Engineer: A phenylalanine near the target's C-terminus stands out in this site. The target is a DUF1858 domain-containing protein from a Clostridiales bacterium: MAYKINRDTLISEILEKAPETAPLFREIGMHCLGCAMAKGETVAMACRAHSVDVNSFVEKANAAIEEFAS

The starting minibinder is: SRLARSIIRDLVEMYREDGDKELLKKAFESIVRRNKGRSKIPRLFLEVLKEEMGEEADDIIKEFLQIAKENGVDIEFDLNHN

In silico complex, binder last:
């Protein structure tokens, strides 16, 4: 079963378990991933800070994770 | 896969912008472990790396081939045939 994330998942956990998702965070405008990790941001917090629909981001992130686990 | 290629391309671009090889390496290691011995996605990773960087990728590809081998994945790649 592939790893999946949701709106409450910590960015630090995502980057540890699925580092291939890093470009998706850069795409929404997050240019200091280490800063987000240190602040303990969740997916929802990052999406809110960057005016991104959280459901769309979660769907894209989970699709990416599944692609790399196949 | 078009999505996988796009993401790998973006990982390479991030490496070219900031020189952070650790992210590229961690992504490759995670992919190798999660594919449970299958070589398709790990090979795609190296293919895109070579496409984007040309000969500048050769030393990184050699390192990543060794990482894959240490995790039980033998990847047949052009550098192994020269």
């Amino acid at each position: 079963m592939a790893y999946k994330i949701n709106r409450d998942t910590l960015i630090s956990e995502i980057l540890e378990k699925a580092p291939e998702t890093a470009p998706l965070f850069r795409e929404i405008g997050m240019h200091c991933l280490g800063c987000a990790m240190a602040k303990g941001e969740t997916v929802a917090m990052a999406c809110r800070a960057h005016s991104v629909d959280v459901n769309s981001f979660v769907e894209k992130a989970n699709a990416a994770i599944e692609e790399f686990a196949s | 896969s078009r999505l996988a290629r796009s993401i790998i391309r973006d990982l390479v671009e991030m490496y070219r912008e900031d020189g952070d090889k650790e992210l590229l390496k961690k992504a490759f290691e995670s992919i190798v472990r999660r594919n449970k011995g299958r070589s398709k996605i790990p090979r795609l990773f190296l293919e895109v790396l070579k496409e984007e960087m040309g000969e500048e990728a050769d030393d990184i590809i050699k390192e990543f081939l060794q990482i894959a081998k240490e995790n039980g994945v033998d990847i047949e790649f052009d550098l192994n045939h020269n």

How do they meet?

Analyst: Three binder helices surround that residue, target F68, and the first two also cover the target's stretch from P19 to R26. All structures and outcomes here are computed, with nothing measured in an assay. Each mutant is compared with the template, the best binder so far.

Engineer: In binder helix 1, M14 lies against target A22, P23 and R26. What does M14→N do?

Analyst: The mutant ranks far lower. Asparagine keeps only target R26, and is probably too short and polar to cover the nonpolar patch.

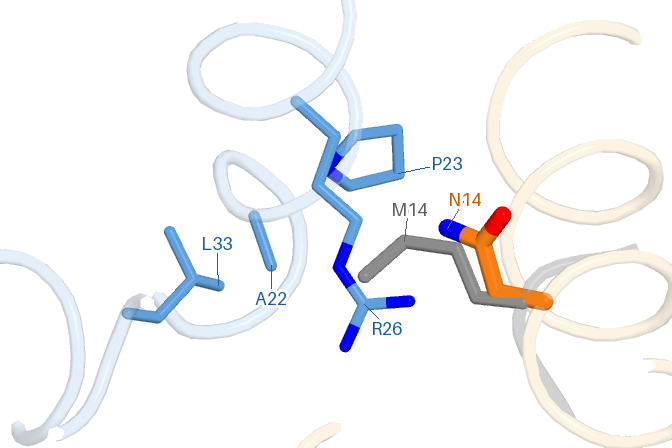
M14→N near target A22, P23 and R26, with the old side chain gray, the new one orange and target residues blue. Dashes in these pictures mark polar contacts in a single prediction; the text goes by what most predictions agree on, which may be fewer bonds.

Engineer: A27 in helix 2 rests on target P19. And A27→E?

Analyst: It ranks lower. Glutamate hydrogen-bonds to the backbone of target E20, but the two negative charges sit close and likely repel.

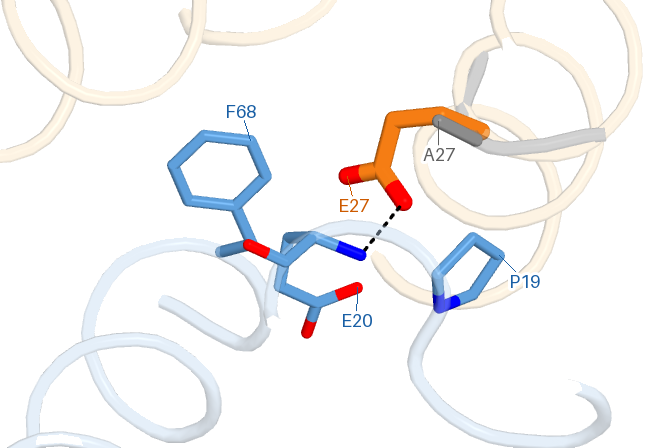
A27→E beside target P19 and E20.

Engineer: What about I8→R, where helix 1 meets target F68?

Analyst: That ranks lower. Arginine still touches the ring, but a charged side chain presumably suits it less than a compact hydrocarbon does.

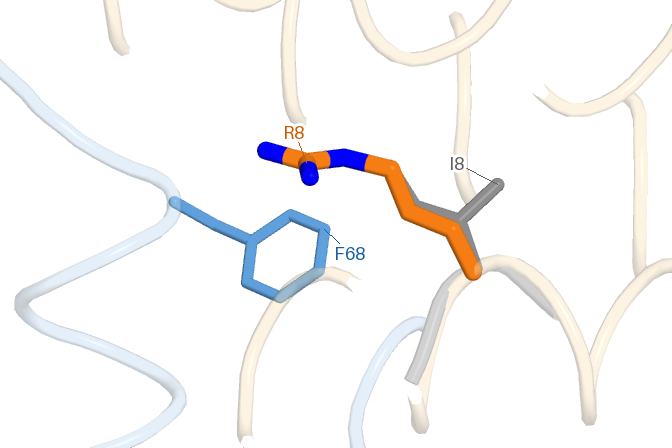
I8→R beside target F68.

Engineer: Take I7→V, L11→F and L23→M together. I7 touches target E20, A64 and F68, L11 touches target E20 and P23, and L23, in helix 2, touches target A22.

Analyst: The combination ranks far lower. V7 trades target E20 and A64 for P23, F11 adds target P19 and A22, and M23 only grazes target P19. The packing may fit less well, but no single edit can be blamed.

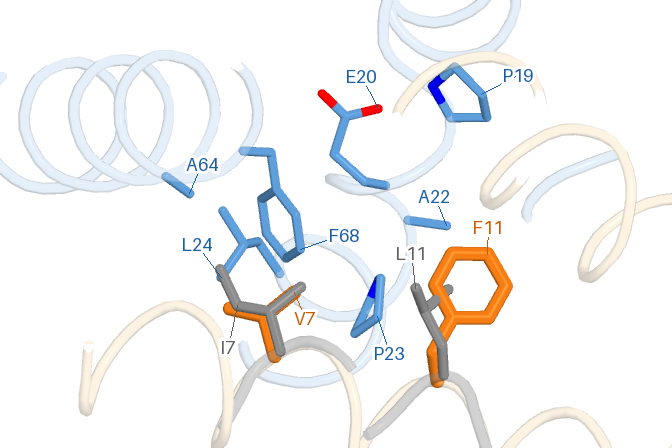
L11→F and I7→V near target E20, P23 and F68.

Engineer: And L23→N alone, at that contact with target A22?

Analyst: Lower than the template. Asparagine hardly reaches the alanine, whose methyl group probably prefers a nonpolar partner.

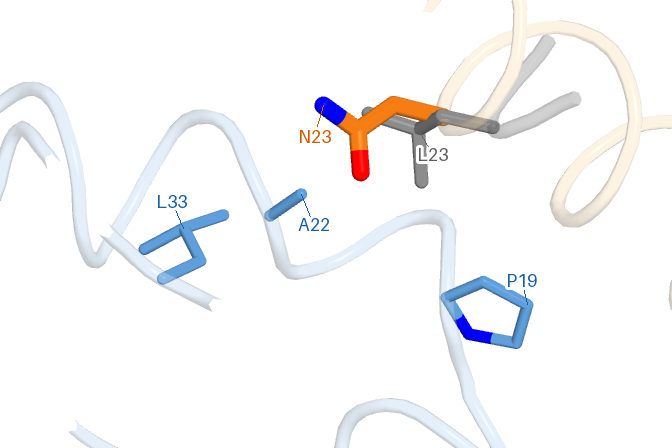
L23→N near target P19 and A22.

Engineer: In helix 2, A27 and S30 touch target P19, while N35 hydrogen-bonds to the backbone of target F68. How do A27→M, S30→D and N35→R fare?

Analyst: Together they rank lower. M27 adds target E20 and F68, D30 has no lasting contact, and R35 bonds to the backbone of target A69 instead. Binder K26 also leaves target P19 for E16, so uncovering the proline may contribute.

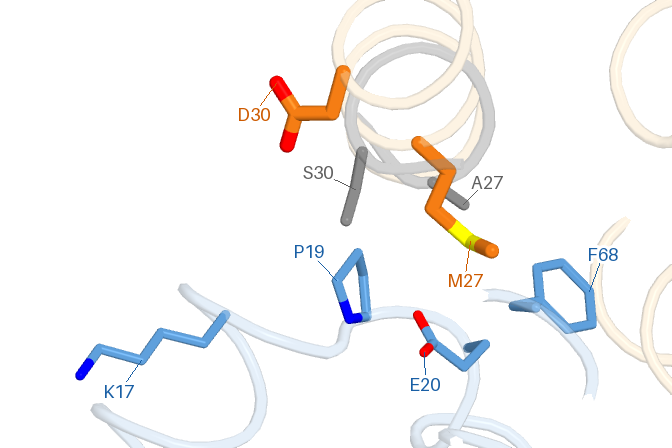
A27→M and S30→D near target P19, E20 and F68.

Engineer: What happens with M14→L, over target A22, P23 and R26?

Analyst: It ranks lower. Leucine keeps the same partners, so the contacts don't explain it. Methionine's flexible chain may simply fit better.

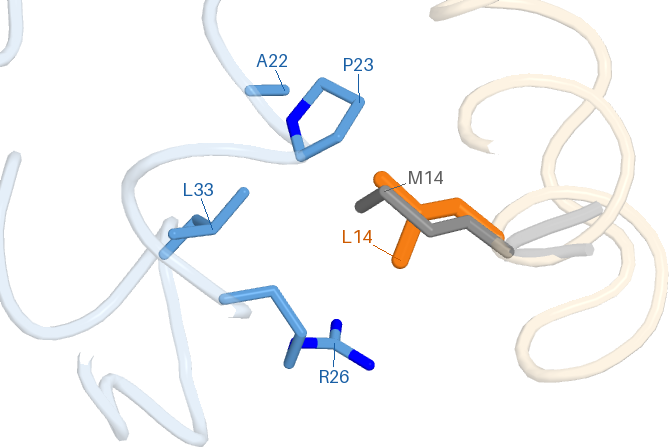
M14→L near target A22, P23 and R26.

Engineer: L23 touches target A22, R34 forms a salt bridge with target E20, and I41 in helix 3 meets target F68. What of L23→A, R34→E and I41→V?

Analyst: This mutant ranks far lower, and its placement on the target is too uncertain to read contacts. Shrinking two nonpolar side chains and putting an acid near target E20 could both hurt.

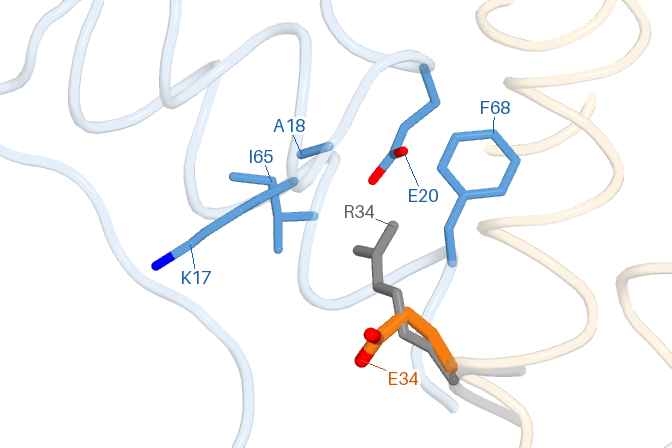
R34→E, overlaid on the template's pose, near target E20 and F68.

Engineer: L3, early in helix 1, sits against target A63, A64 and E67. And L3→M?

Analyst: It ranks higher and becomes the template. Methionine touches the same residues, so the reason is unclear, though an unbranched chain may settle more easily against that helix.

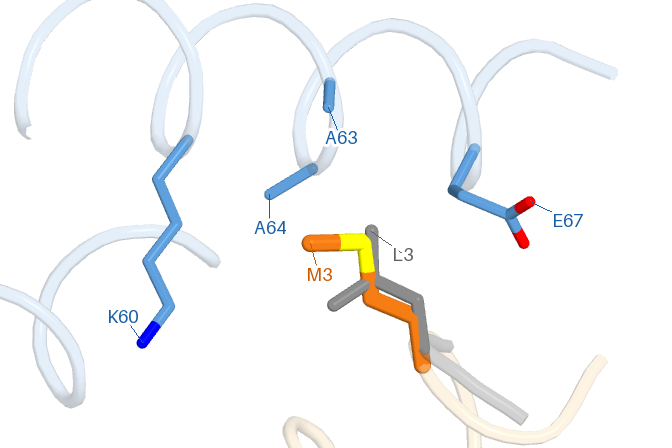
L3→M near target A63, A64 and E67.

Engineer: E17 in helix 1 forms a salt bridge with target R26. What does E17→D do?

Analyst: The mutant ranks lower. Aspartate keeps the charge but loses the bridge, probably because it is one carbon shorter.

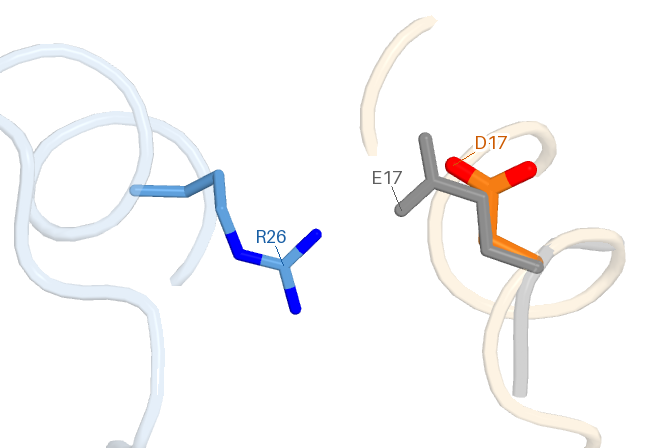
E17→D near target R26.

Engineer: How about D10→Q, R34→S and I41→L? The old residues meet target P23, E20 and F68, respectively.

Analyst: That set ranks lower. Q10 and L41 keep their partners, while S34 loses the salt bridge and just brushes target F68 and A69. The lost bridge is a plausible cause, though it isn't isolated.

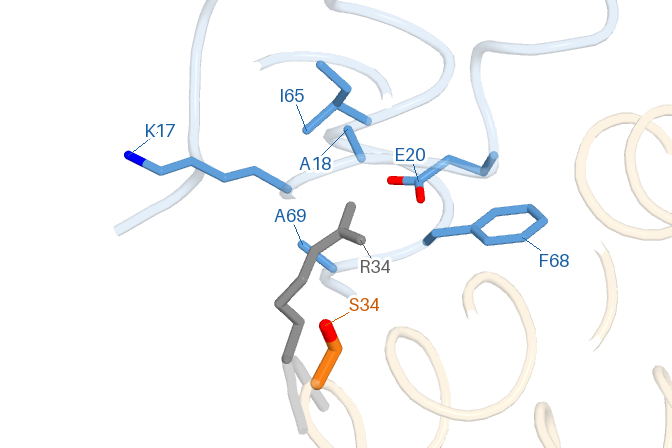
R34→S near target E20, F68 and A69.

Engineer: D18 in helix 1 has no consistent target contact. And D18→E?

Analyst: It ranks about level, so the template keeps D18. Glutamate forms a salt bridge with target R26, perhaps adding little because binder E17 already pairs with it.

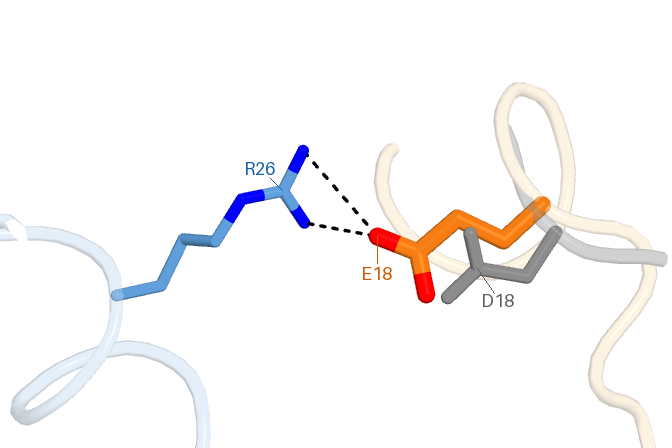
D18→E near target R26.

Engineer: What about A27→T, at the contact with target P19?

Analyst: This ranks higher and is carried forward. Threonine keeps the proline and adds target E20, likely filling a little space without the repulsion glutamate brings.

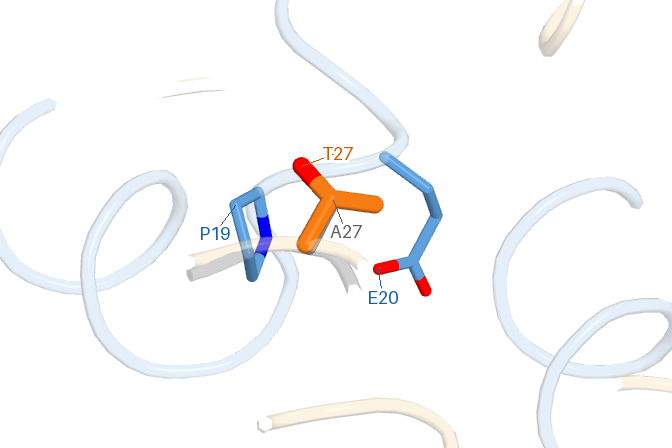
A27→T beside target P19 and E20.

Engineer: L11 now touches only target P23. How does L11→Y fare?

Analyst: It ranks far lower. Tyrosine adds target A22, but binder L23 loses that residue and binder T27 loses target E20. The bulky ring may crowd its neighbours.

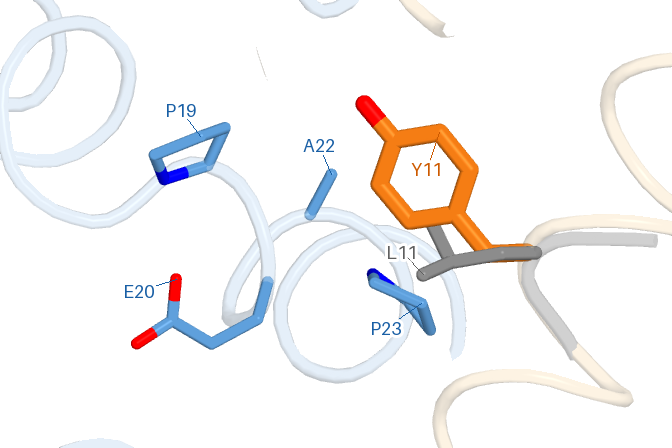
L11→Y near target E20, A22 and P23.

Engineer: K26 in helix 2 skims target L15, E16 and P19. And K26→R?

Analyst: The rank is essentially unchanged, and the template stays. Arginine hydrogen-bonds to the backbone of target L15, with no evident benefit.

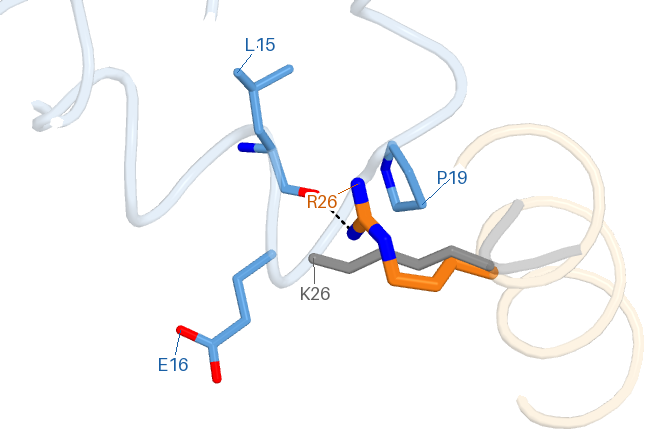
K26→R near target L15, E16 and P19.

Engineer: Take L11→F, E17→M and R34→A. L11 covers target P23, while E17 and R34 pair with target R26 and E20.

Analyst: The mutant ranks lower. F11 adds target E20 and A22, but M17 only grazes target R26 and A34 meets target A69 instead. Losing both salt bridges may be the cost, or the ring may interfere, since binder I7 loses contacts too.

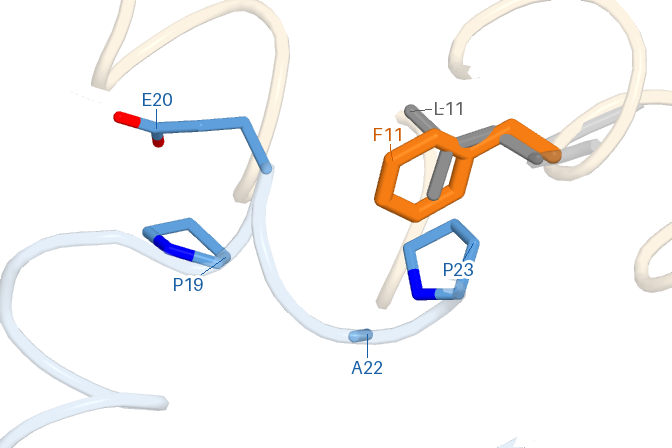
L11→F near target E20, A22 and P23.

Engineer: K40 in helix 3 has no regular partner on the target. What does K40→R do?

Analyst: It ranks about the same and isn't kept. Arginine makes only glancing contact with target S70, probably too little to matter.

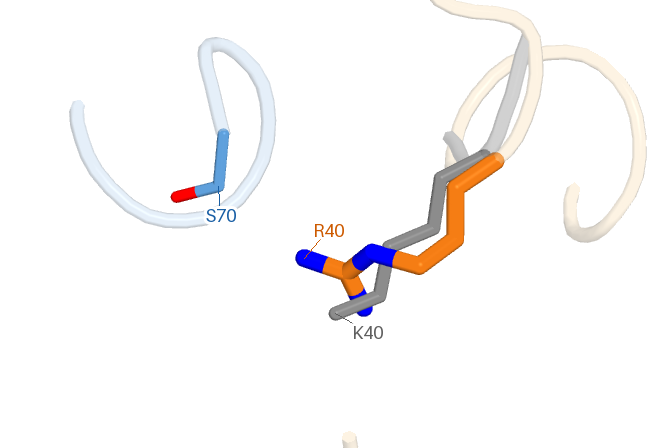
K40→R near target S70.

Engineer: And L23→F with K26→R and K40→R? L23 rests on target A22, K26 skims target L15, E16 and P19, and K40 is free.

Analyst: The trio ranks higher, and all three enter the template. F23 spans target P19 and A22, binder R26 bonds to the backbone of target L15, and R40 forms a salt bridge with target E67. Each arginine alone changes little, which suggests the ring's wider coverage helps, but the edits may depend on one another.

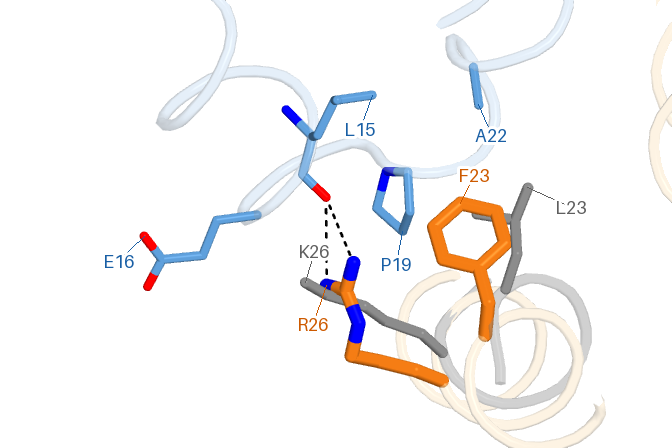
L23→F and K26→R near target L15, P19 and A22.

Engineer: I7 in helix 1 now lies against target L24 and F68. What about I7→A?

Analyst: That ranks far lower. Alanine keeps target F68 but loses L24, and binder R40 loses its salt bridge. The small side chain likely leaves a hollow in the middle of the interface.

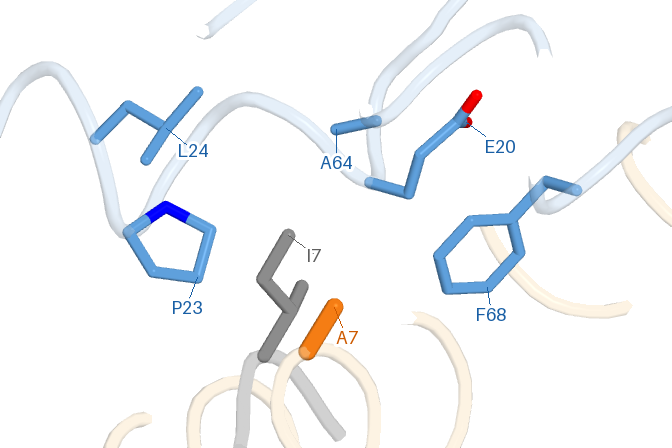
I7→A near target L24 and F68.

Engineer: Which design is best overall?

Analyst: The one carrying L3→M, L23→F, K26→R, A27→T and K40→R. It ranks far higher than the start, with a confidently predicted interface: SRMARSIIRDLVEMYREDGDKEFLKRTFESIVRRNKGRSRIPRLFLEVLKEEMGEEADDIIKEFLQIAKENGVDIEFDLNHN

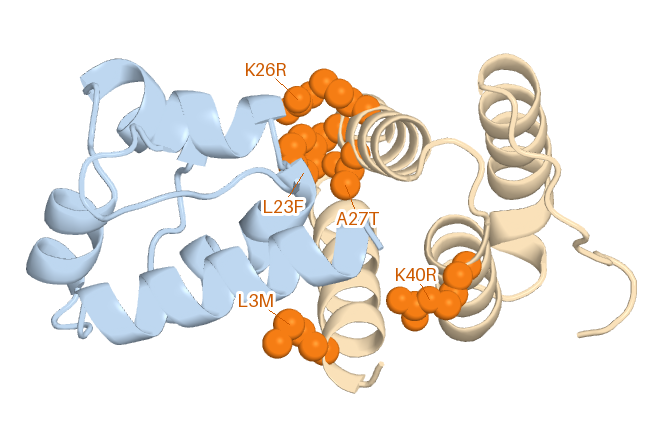
The final complex, with the target pale blue, the binder pale orange and side chains that differ from the start as orange spheres.

Engineer: So what does this target want from a binder?

Analyst: The predictions favor a closely fitted nonpolar centre. That means isoleucines at binder positions 7 and 8 against target F68, with leucine at 11 and methionine at 14 over target P23. They also favor methionine at 3 against target A63 and A64, and small, uncharged threonine at 27 beside target P19 and E20. Phenylalanine at 23 suits target P19 and A22, at least alongside arginines at 26 and 40.

Around that centre, they favor glutamate at binder position 17, long enough to reach target R26, and probably arginine at 34 for target E20, although that position changes only in combinations. The things to avoid in the binder are alanine at 7, arginine at 8, a bulky ring such as tyrosine at 11, short polar residues at 14 or 23, and an acid next to target E20.